Student: The target is a PAAR domain-containing protein: MIFDGDHTTVAGTVQAKATPFALDGRHIAHEDDAVFCPVCKTIGKIKCIGPRIPMTGPDGRRVALSDDLCVCKCPAPPLLIPSQHVMSVDV

The starting binder is a nanobody: QVQLVESGGGLVQPRGSLRLSCAASGFTVDNYNTSWYRQAPGKEREMVSTIAKGSDYINYSDSVKGRFTISRDNAKNTVYLHMNSLKPEDTAVYYCNALRYRLNPWGQGTQVTVSS

Here is the predicted structure of the unmutated complex.
Amino acid sequence: MIFDGDHTTVAGTVQAKATPFALDGRHIAHEDDAVFCPVCKTIGKIKCIGPRIPMTGPDGRRVALSDDLCVCKCPAPPLLIPSQHVMSVDV
Amino acid sequence: QVQLVESGGGLVQPRGSLRLSCAASGFTVDNYNTSWYRQAPGKEREMVSTIAKGSDYINYSDSVKGRFTISRDNAKNTVYLHMNSLKPEDTAVYYCNALRYRLNPWGQGTQVTVSS
């Protein structure tokens, strides 16, 4: 699950404060929420991809999950990183 | 062992066609965002095309739109790049890359040379 202030694989920042749907005082990100991308210096939008358990906010937009896209001007869209996971190297 | 292997490169005349293959082993390619990049001598590596997991998103760089097509064959665990109307400026080493938020394997590259 992605929250306001979570980052992308290129250190972009999710901007989800406009939605009233929150957990523990943190706004939950949804499809089409804004993401600032520092690489292309634009505001991208969240695009939900792949199969998932159906979860929608009050306005019918899908809840954003890890590996969803930041569709910005970067040709290869960055991926969303969940703040509640410790980054680990499992190779 | 996670591995990507590119193949299908070679020498081709202008306006010719090639199909590159990116075969994955040790993981299911449909679970990753797969991209083709290329690097010409003395230039920075650039994205050519990307296909997201589940095929929900496909993108091309402006320089290849309308000439190249990316596709995925899940039965063969392989991503393809169909290249048509090739130009000398398409000469480069082509790499495939698979990405999830925790994993980013790369292939070794395959050379494409378009004679002038």

How does it sit?

Tutor: All structures and effects here come from computer predictions, not measurements. Numbering runs sequentially along each chain, without an antibody scheme. The binder's CDR2 loop covers target Ile49, with its Tyr57 against target Leu69, Val71 and Pro77. Framework Met47 meets target Pro75 and Ala76. In CDR3, Leu99 touches target Leu79, Arg100 and Tyr101 engage target Asp67, and Arg102 reaches target Ser88 and Asp90.

Student: Does arginine in place of Ser35, in CDR1, reduce the binder's affinity?

Tutor: No, predicted affinity increases, and this candidate becomes the working design. Serine only grazes target Ala76. The longer arginine lies against target Ala76 and Pro77 and hydrogen-bonds to the latter's backbone, which probably explains the gain.

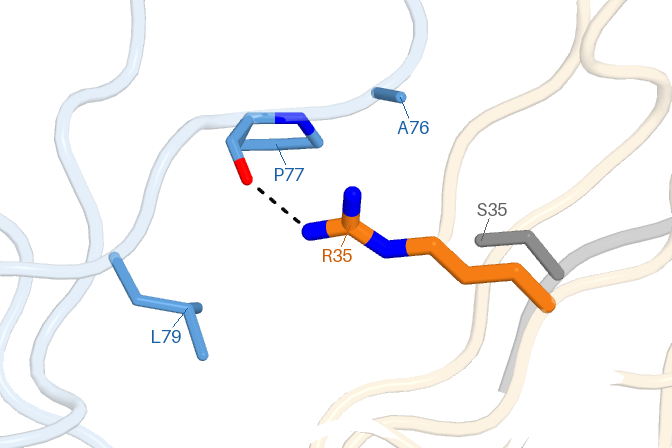
Arginine (orange) in place of binder Ser35 (gray), with target Ala76, Pro77 and Leu79 in blue. Only one of the repeated predictions is pictured each time, with dashes for its possible hydrogen bonds; the description keeps to bonds found in a majority of the models.

Student: How would binding shift with valine in place of Leu99?

Tutor: It is predicted to stay about level, so leucine remains. Both touch target Leu79, suggesting a smaller hydrophobic group suffices, although binder Arg35 stops resting on target Pro77.

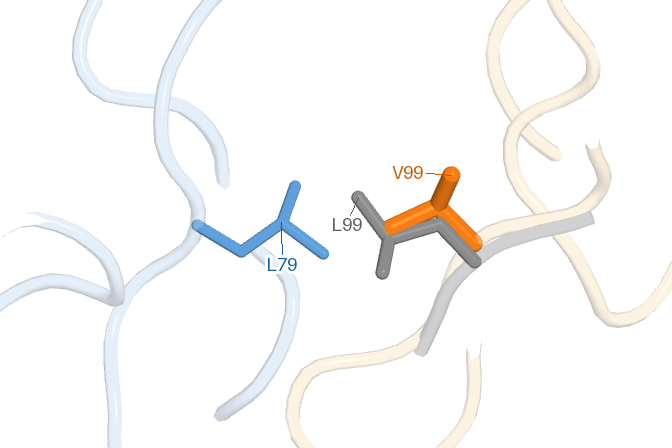
Valine in place of binder Leu99, beside target Leu79.

Student: Does phenylalanine in place of Arg102 tighten or loosen the complex?

Tutor: It tightens the modelled complex and is kept. In the working design, Arg102 no longer has a steady partner. Phenylalanine finds target Met87, whose nonpolar side chain plausibly suits an aromatic ring.

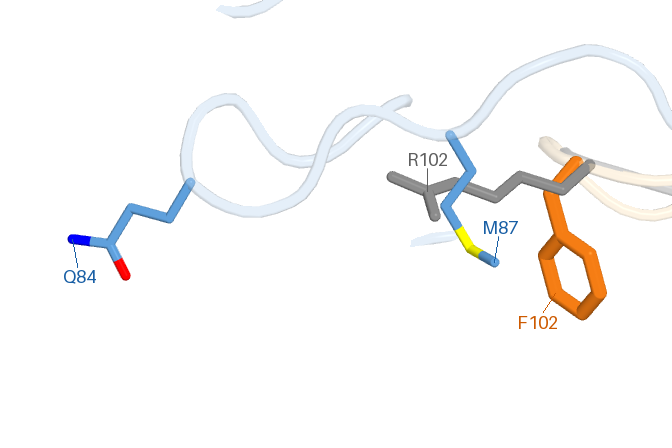
Phenylalanine in place of binder Arg102, with target Gln84 and Met87.

Student: Does glutamine in place of Asn33, in CDR1, compromise binding?

Tutor: Yes, severely in the prediction. Asparagine lightly brushes target Ile49, Asp67, Leu69 and Leu79. With the longer amide, the binder cannot be placed reliably, and those faint contacts don't explain why.

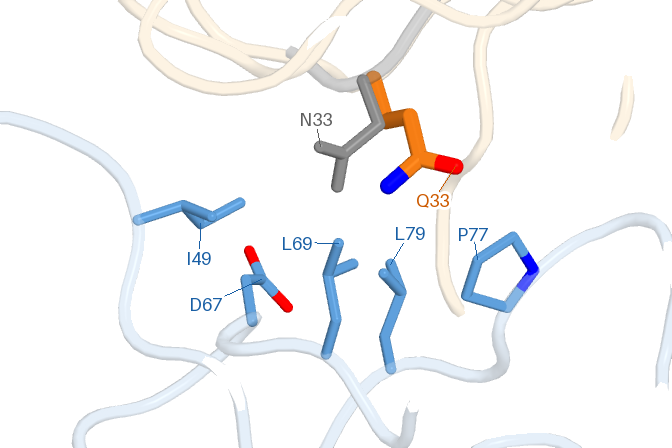
Glutamine in place of binder Asn33, with target Ile49, Asp67, Leu69 and Leu79.

Student: Rate asparagine in place of Arg35 with serine in place of Asp56: helps, hurts, or neutral?

Tutor: It hurts predicted binding badly, leaving no trustworthy arrangement. Binder Arg35 bonds to the target backbone at Pro77, and Asp56 does so at Gly50 while touching target Ile49. Shorter replacements may not reach, but either mutation could be responsible.

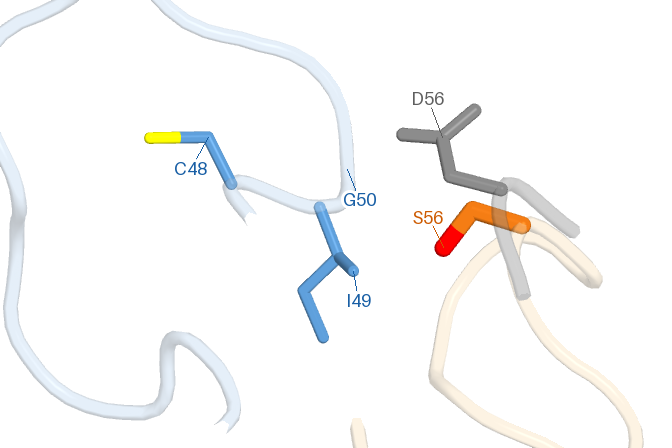
Serine in place of binder Asp56, near target Ile49 and Gly50.

Student: Is binding lost with asparagine in place of Arg35 and serine in place of Arg100?

Tutor: Yes, computed binding declines steeply, and the binder's position becomes uncertain. Besides shortening residue 35, this candidate removes the charge that forms a salt bridge with target Asp67. The two effects can't be separated here.

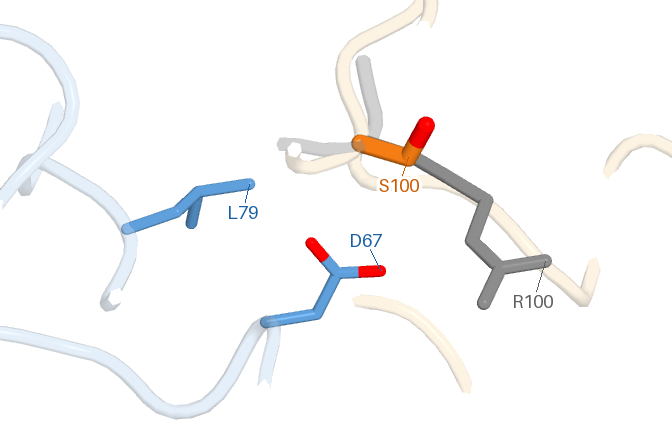
Serine in place of binder Arg100, with target Asp67 and Leu79.

Student: Does isoleucine in place of Lys53, in CDR2, reduce affinity?

Tutor: No, predicted affinity seems steady, and lysine stays. It touches target Ile49 and forms a salt bridge with Asp67, whereas isoleucine rests on target Ile49 and Gly50. Added packing may offset the lost charge pair.

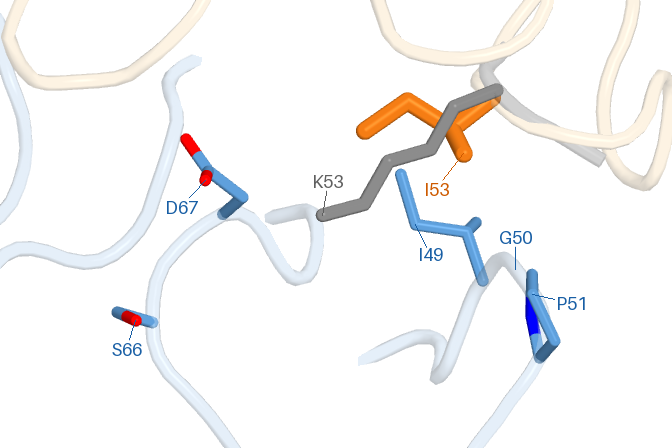
Isoleucine in place of binder Lys53, with target Ile49, Gly50 and Asp67.

Student: How would binding shift with histidine in place of Arg100?

Tutor: It is expected to weaken greatly, with no dependable placement. Histidine is shorter and mostly uncharged, so it probably cannot reproduce arginine's salt bridge to target Asp67.

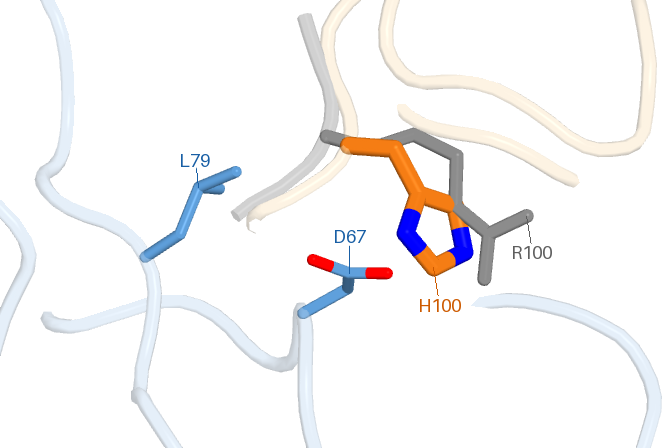
Histidine in place of binder Arg100, with target Asp67 and Leu79.

Student: Do histidine in place of Asn59 and methionine in place of Leu99 tighten or loosen the complex?

Tutor: Neither; the modelled complex holds about as well, and the pair isn't kept. In CDR2, histidine loses asparagine's hydrogen bond to the backbone of target Pro75. Methionine retains target Leu79 and adds Thr9, while binder Arg35 loses its packing against target Ala76 and Pro77. Gains and losses may cancel.

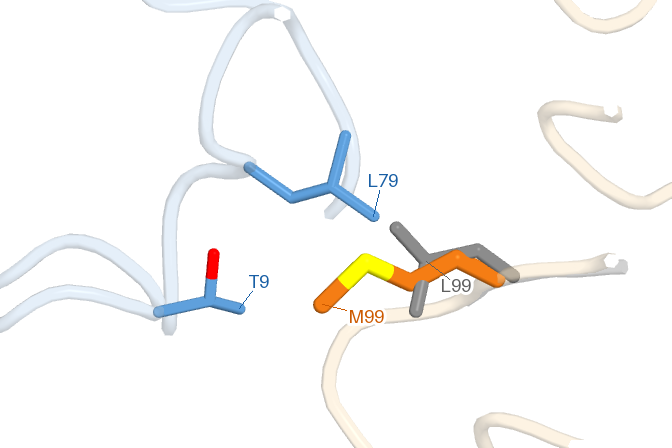
Methionine in place of binder Leu99, with target Thr9 and Leu79.

Student: Does tyrosine in place of Arg100 compromise binding?

Tutor: Yes, predicted binding suffers heavily, and no convincing complex emerges. Tyrosine offers bulk but no positive charge for target Asp67. Together with histidine, this suggests the salt bridge matters.

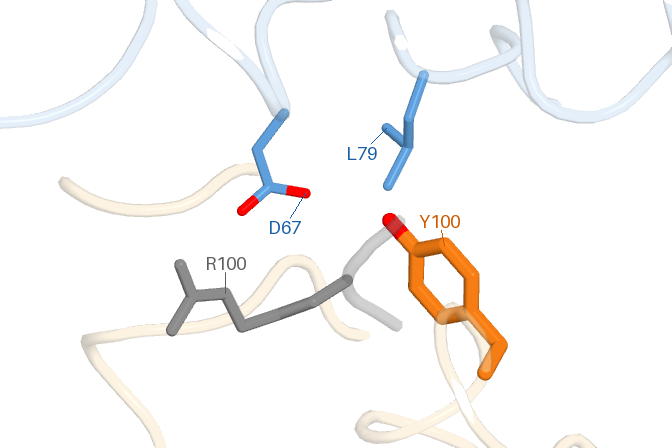
Tyrosine in place of binder Arg100, overlaid on the earlier pose beside target Asp67.

Student: Rate leucine in place of Tyr57: helps, hurts, or neutral?

Tutor: It hurts greatly in the model, which cannot settle the binder's position. Tyrosine spans target Leu69, Val71 and Pro77. Leucine is hydrophobic too, so this patch may need the ring's breadth and flat shape.

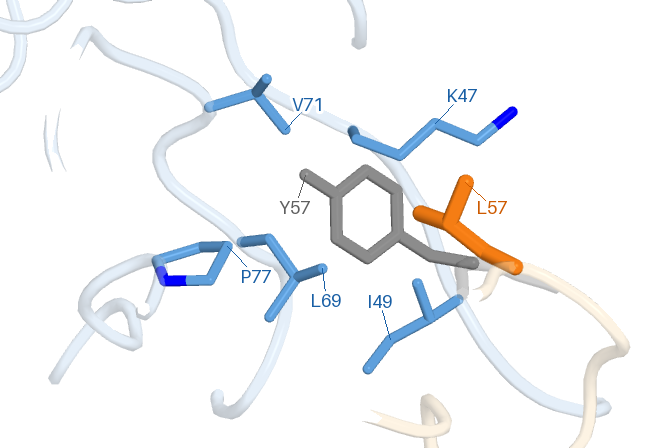
Leucine in place of binder Tyr57, overlaid on the earlier pose with target Leu69, Val71 and Pro77.

Student: Is binding lost with threonine in place of Asn33?

Tutor: Yes, predicted binding falls sharply, with no reliable fit. Branching near the backbone might disturb CDR1, but asparagine's slight contacts with the target offer no clear explanation.

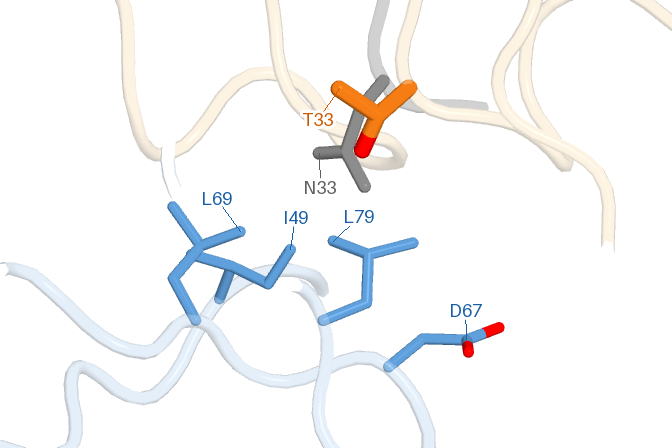
Threonine in place of binder Asn33, with target Ile49, Asp67, Leu69 and Leu79.

Student: Does lysine in place of Arg35 reduce affinity?

Tutor: Yes, computed affinity drops a long way, and the arrangement becomes doubtful. Positive charge alone seems insufficient. Arginine's longer reach and flat, hydrogen-bonding tip probably fit target Ala76 and the Pro77 backbone better.

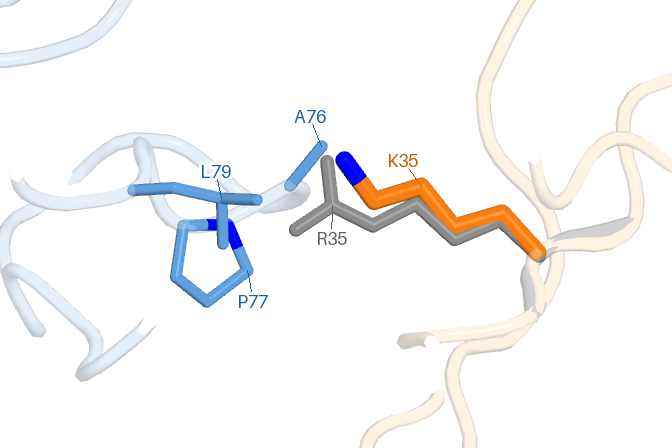
Lysine in place of binder Arg35, overlaid on the earlier pose near target Ala76 and Pro77.

Student: How would binding shift with glutamine in place of Asn33 and isoleucine in place of Leu99?

Tutor: It is predicted to strengthen, and both mutations join the working design. Where asparagine only skimmed the surface, glutamine lies against target Pro77 and Leu79 and hydrogen-bonds to the Pro77 backbone. Isoleucine keeps target Leu79 and adds Thr9. Elsewhere, binder Thr50 gains target Ala76 and binder Tyr57 gains target Lys47, while binder Arg35 loses packing on target Pro77 and binder Lys53 loses its salt bridge.

Glutamine alone fares far worse, so it seems to depend on isoleucine, perhaps through their fit around target Leu79. No candidate shows what isoleucine does alone.

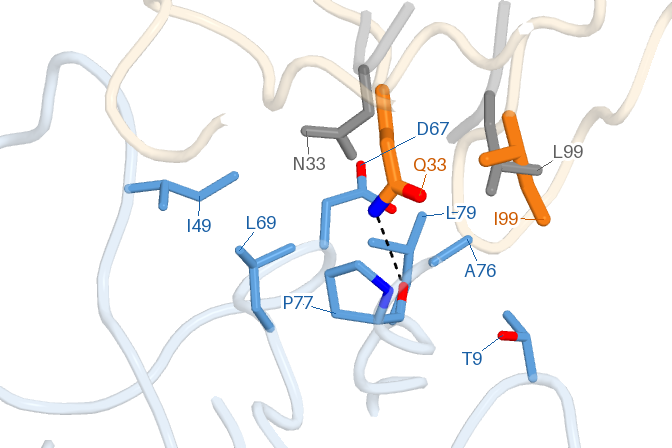
Glutamine and isoleucine in place of binder Asn33 and Leu99, with target Thr9, Pro77 and Leu79.

Student: Does asparagine in place of Tyr101 tighten or loosen the complex?

Tutor: It greatly loosens the modelled complex. The backbone hydrogen bond to target Asp67 survives, but packing against target Ser66, Asp67, Ile81 and Pro82 disappears. The ring's broad coverage appears to be what counts.

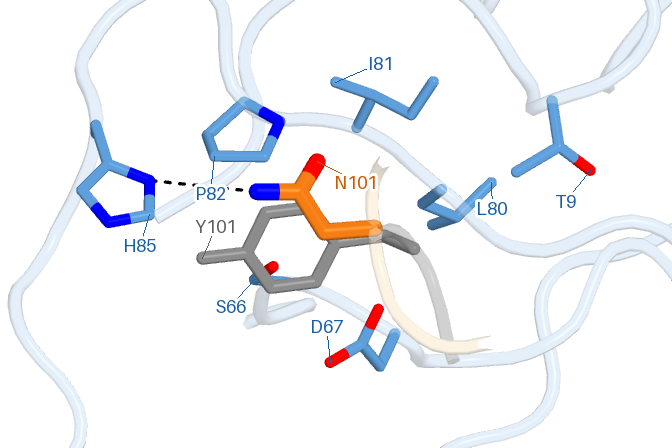
Asparagine in place of binder Tyr101, with target Ser66, Asp67, Ile81 and Pro82.

Student: Does proline in place of Ala52, in CDR2, compromise binding?

Tutor: No, the prediction roughly matches the working design, which keeps alanine. Both residues hardly reach target Ile49 and Leu69, which may explain the tolerance. Binder Gln33, Met47 and Tyr57 each shed some packing, at no evident cost.

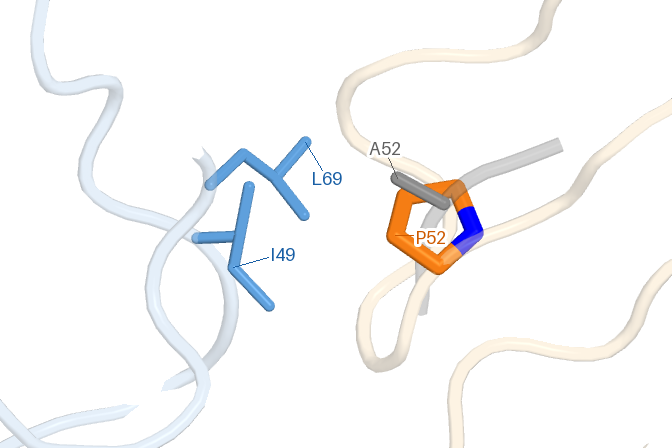
Proline in place of binder Ala52, near target Ile49 and Leu69.

Student: Rate lysine in place of Thr50, also in CDR2: helps, hurts, or neutral?

Tutor: It hurts predicted binding severely, leaving no credible placement. Threonine sits against target Ala76, where a long, charged chain probably finds neither room nor an acidic partner.

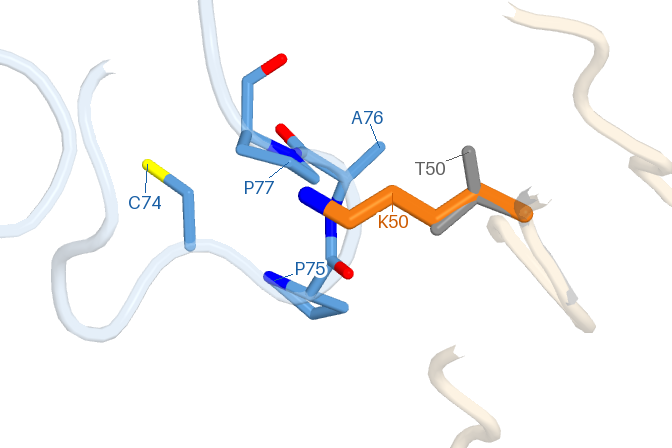
Lysine in place of binder Thr50, overlaid on the earlier pose with target Pro75, Ala76 and Pro77.

Student: Is binding lost with lysine in place of Arg35 and alanine in place of Tyr57?

Tutor: Yes, computed binding declines drastically, and the geometry is unresolved. Lysine is already damaging alone. Alanine also removes the ring covering target Lys47, Leu69, Val71 and Pro77, though its share of the loss is unknown.

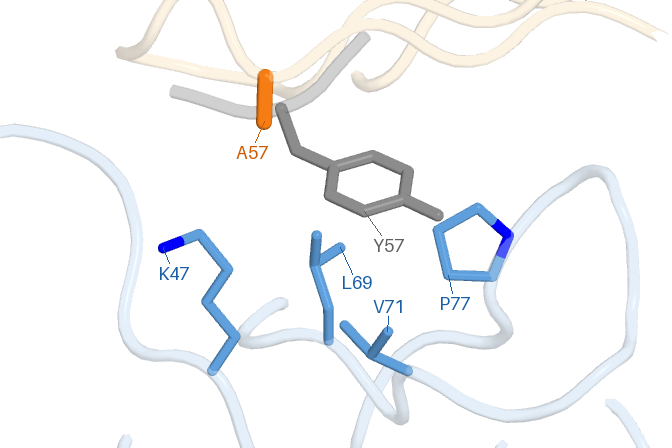
Alanine in place of binder Tyr57, overlaid on the earlier pose with target Lys47, Leu69, Val71 and Pro77.

Student: Does glutamate in place of Tyr57 reduce affinity?

Tutor: Yes, predicted affinity decreases. Glutamate could in principle pair with target Lys47, but only grazes it and Leu69; a charge probably suits this largely hydrophobic patch poorly. Binder Gln33 and Met47 also lose some packing, and Asn59 loses its bond to target Pro75.

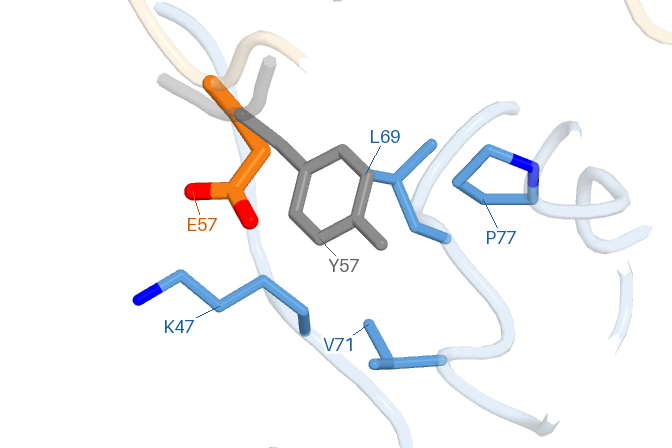
Glutamate in place of binder Tyr57, with target Lys47, Leu69, Val71 and Pro77.

Student: Which design is best overall?

Tutor: The one carrying Gln33, Arg35, Ile99 and Phe102. It is predicted to bind far better than the start, with moderate confidence in its interface: QVQLVESGGGLVQPRGSLRLSCAASGFTVDNYQTRWYRQAPGKEREMVSTIAKGSDYINYSDSVKGRFTISRDNAKNTVYLHMNSLKPEDTAVYYCNAIRYFLNPWGQGTQVTVSS

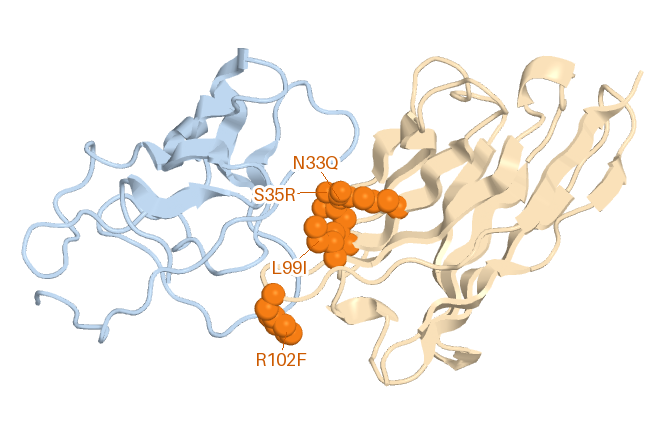
The final complex, with the target pale blue, the binder pale orange and mutated side chains as orange spheres.

Student: What does this target want from a binder?

Tutor: The predictions favor long hydrogen-bond donors aimed at the backbone of target Pro77: binder Arg35, and Gln33 when accompanied by Ile99. They favor broad aromatic rings at binder 57, over target Leu69 and Val71, and at binder 101, against target Ile81 and Pro82, plus binder Arg100 to pair with target Asp67. Binder Asp56 and Asn59 add bonds to the target backbone. Phenylalanine at binder 102 helps when introduced, though it isn't among the final contacts.

There is some freedom at binder 52 and 53, and among hydrophobic residues at 99. The predictions argue against shrinking either tyrosine, removing the charge at 100, putting lysine at 35 or 50, or introducing glutamine or threonine at 33 on its own.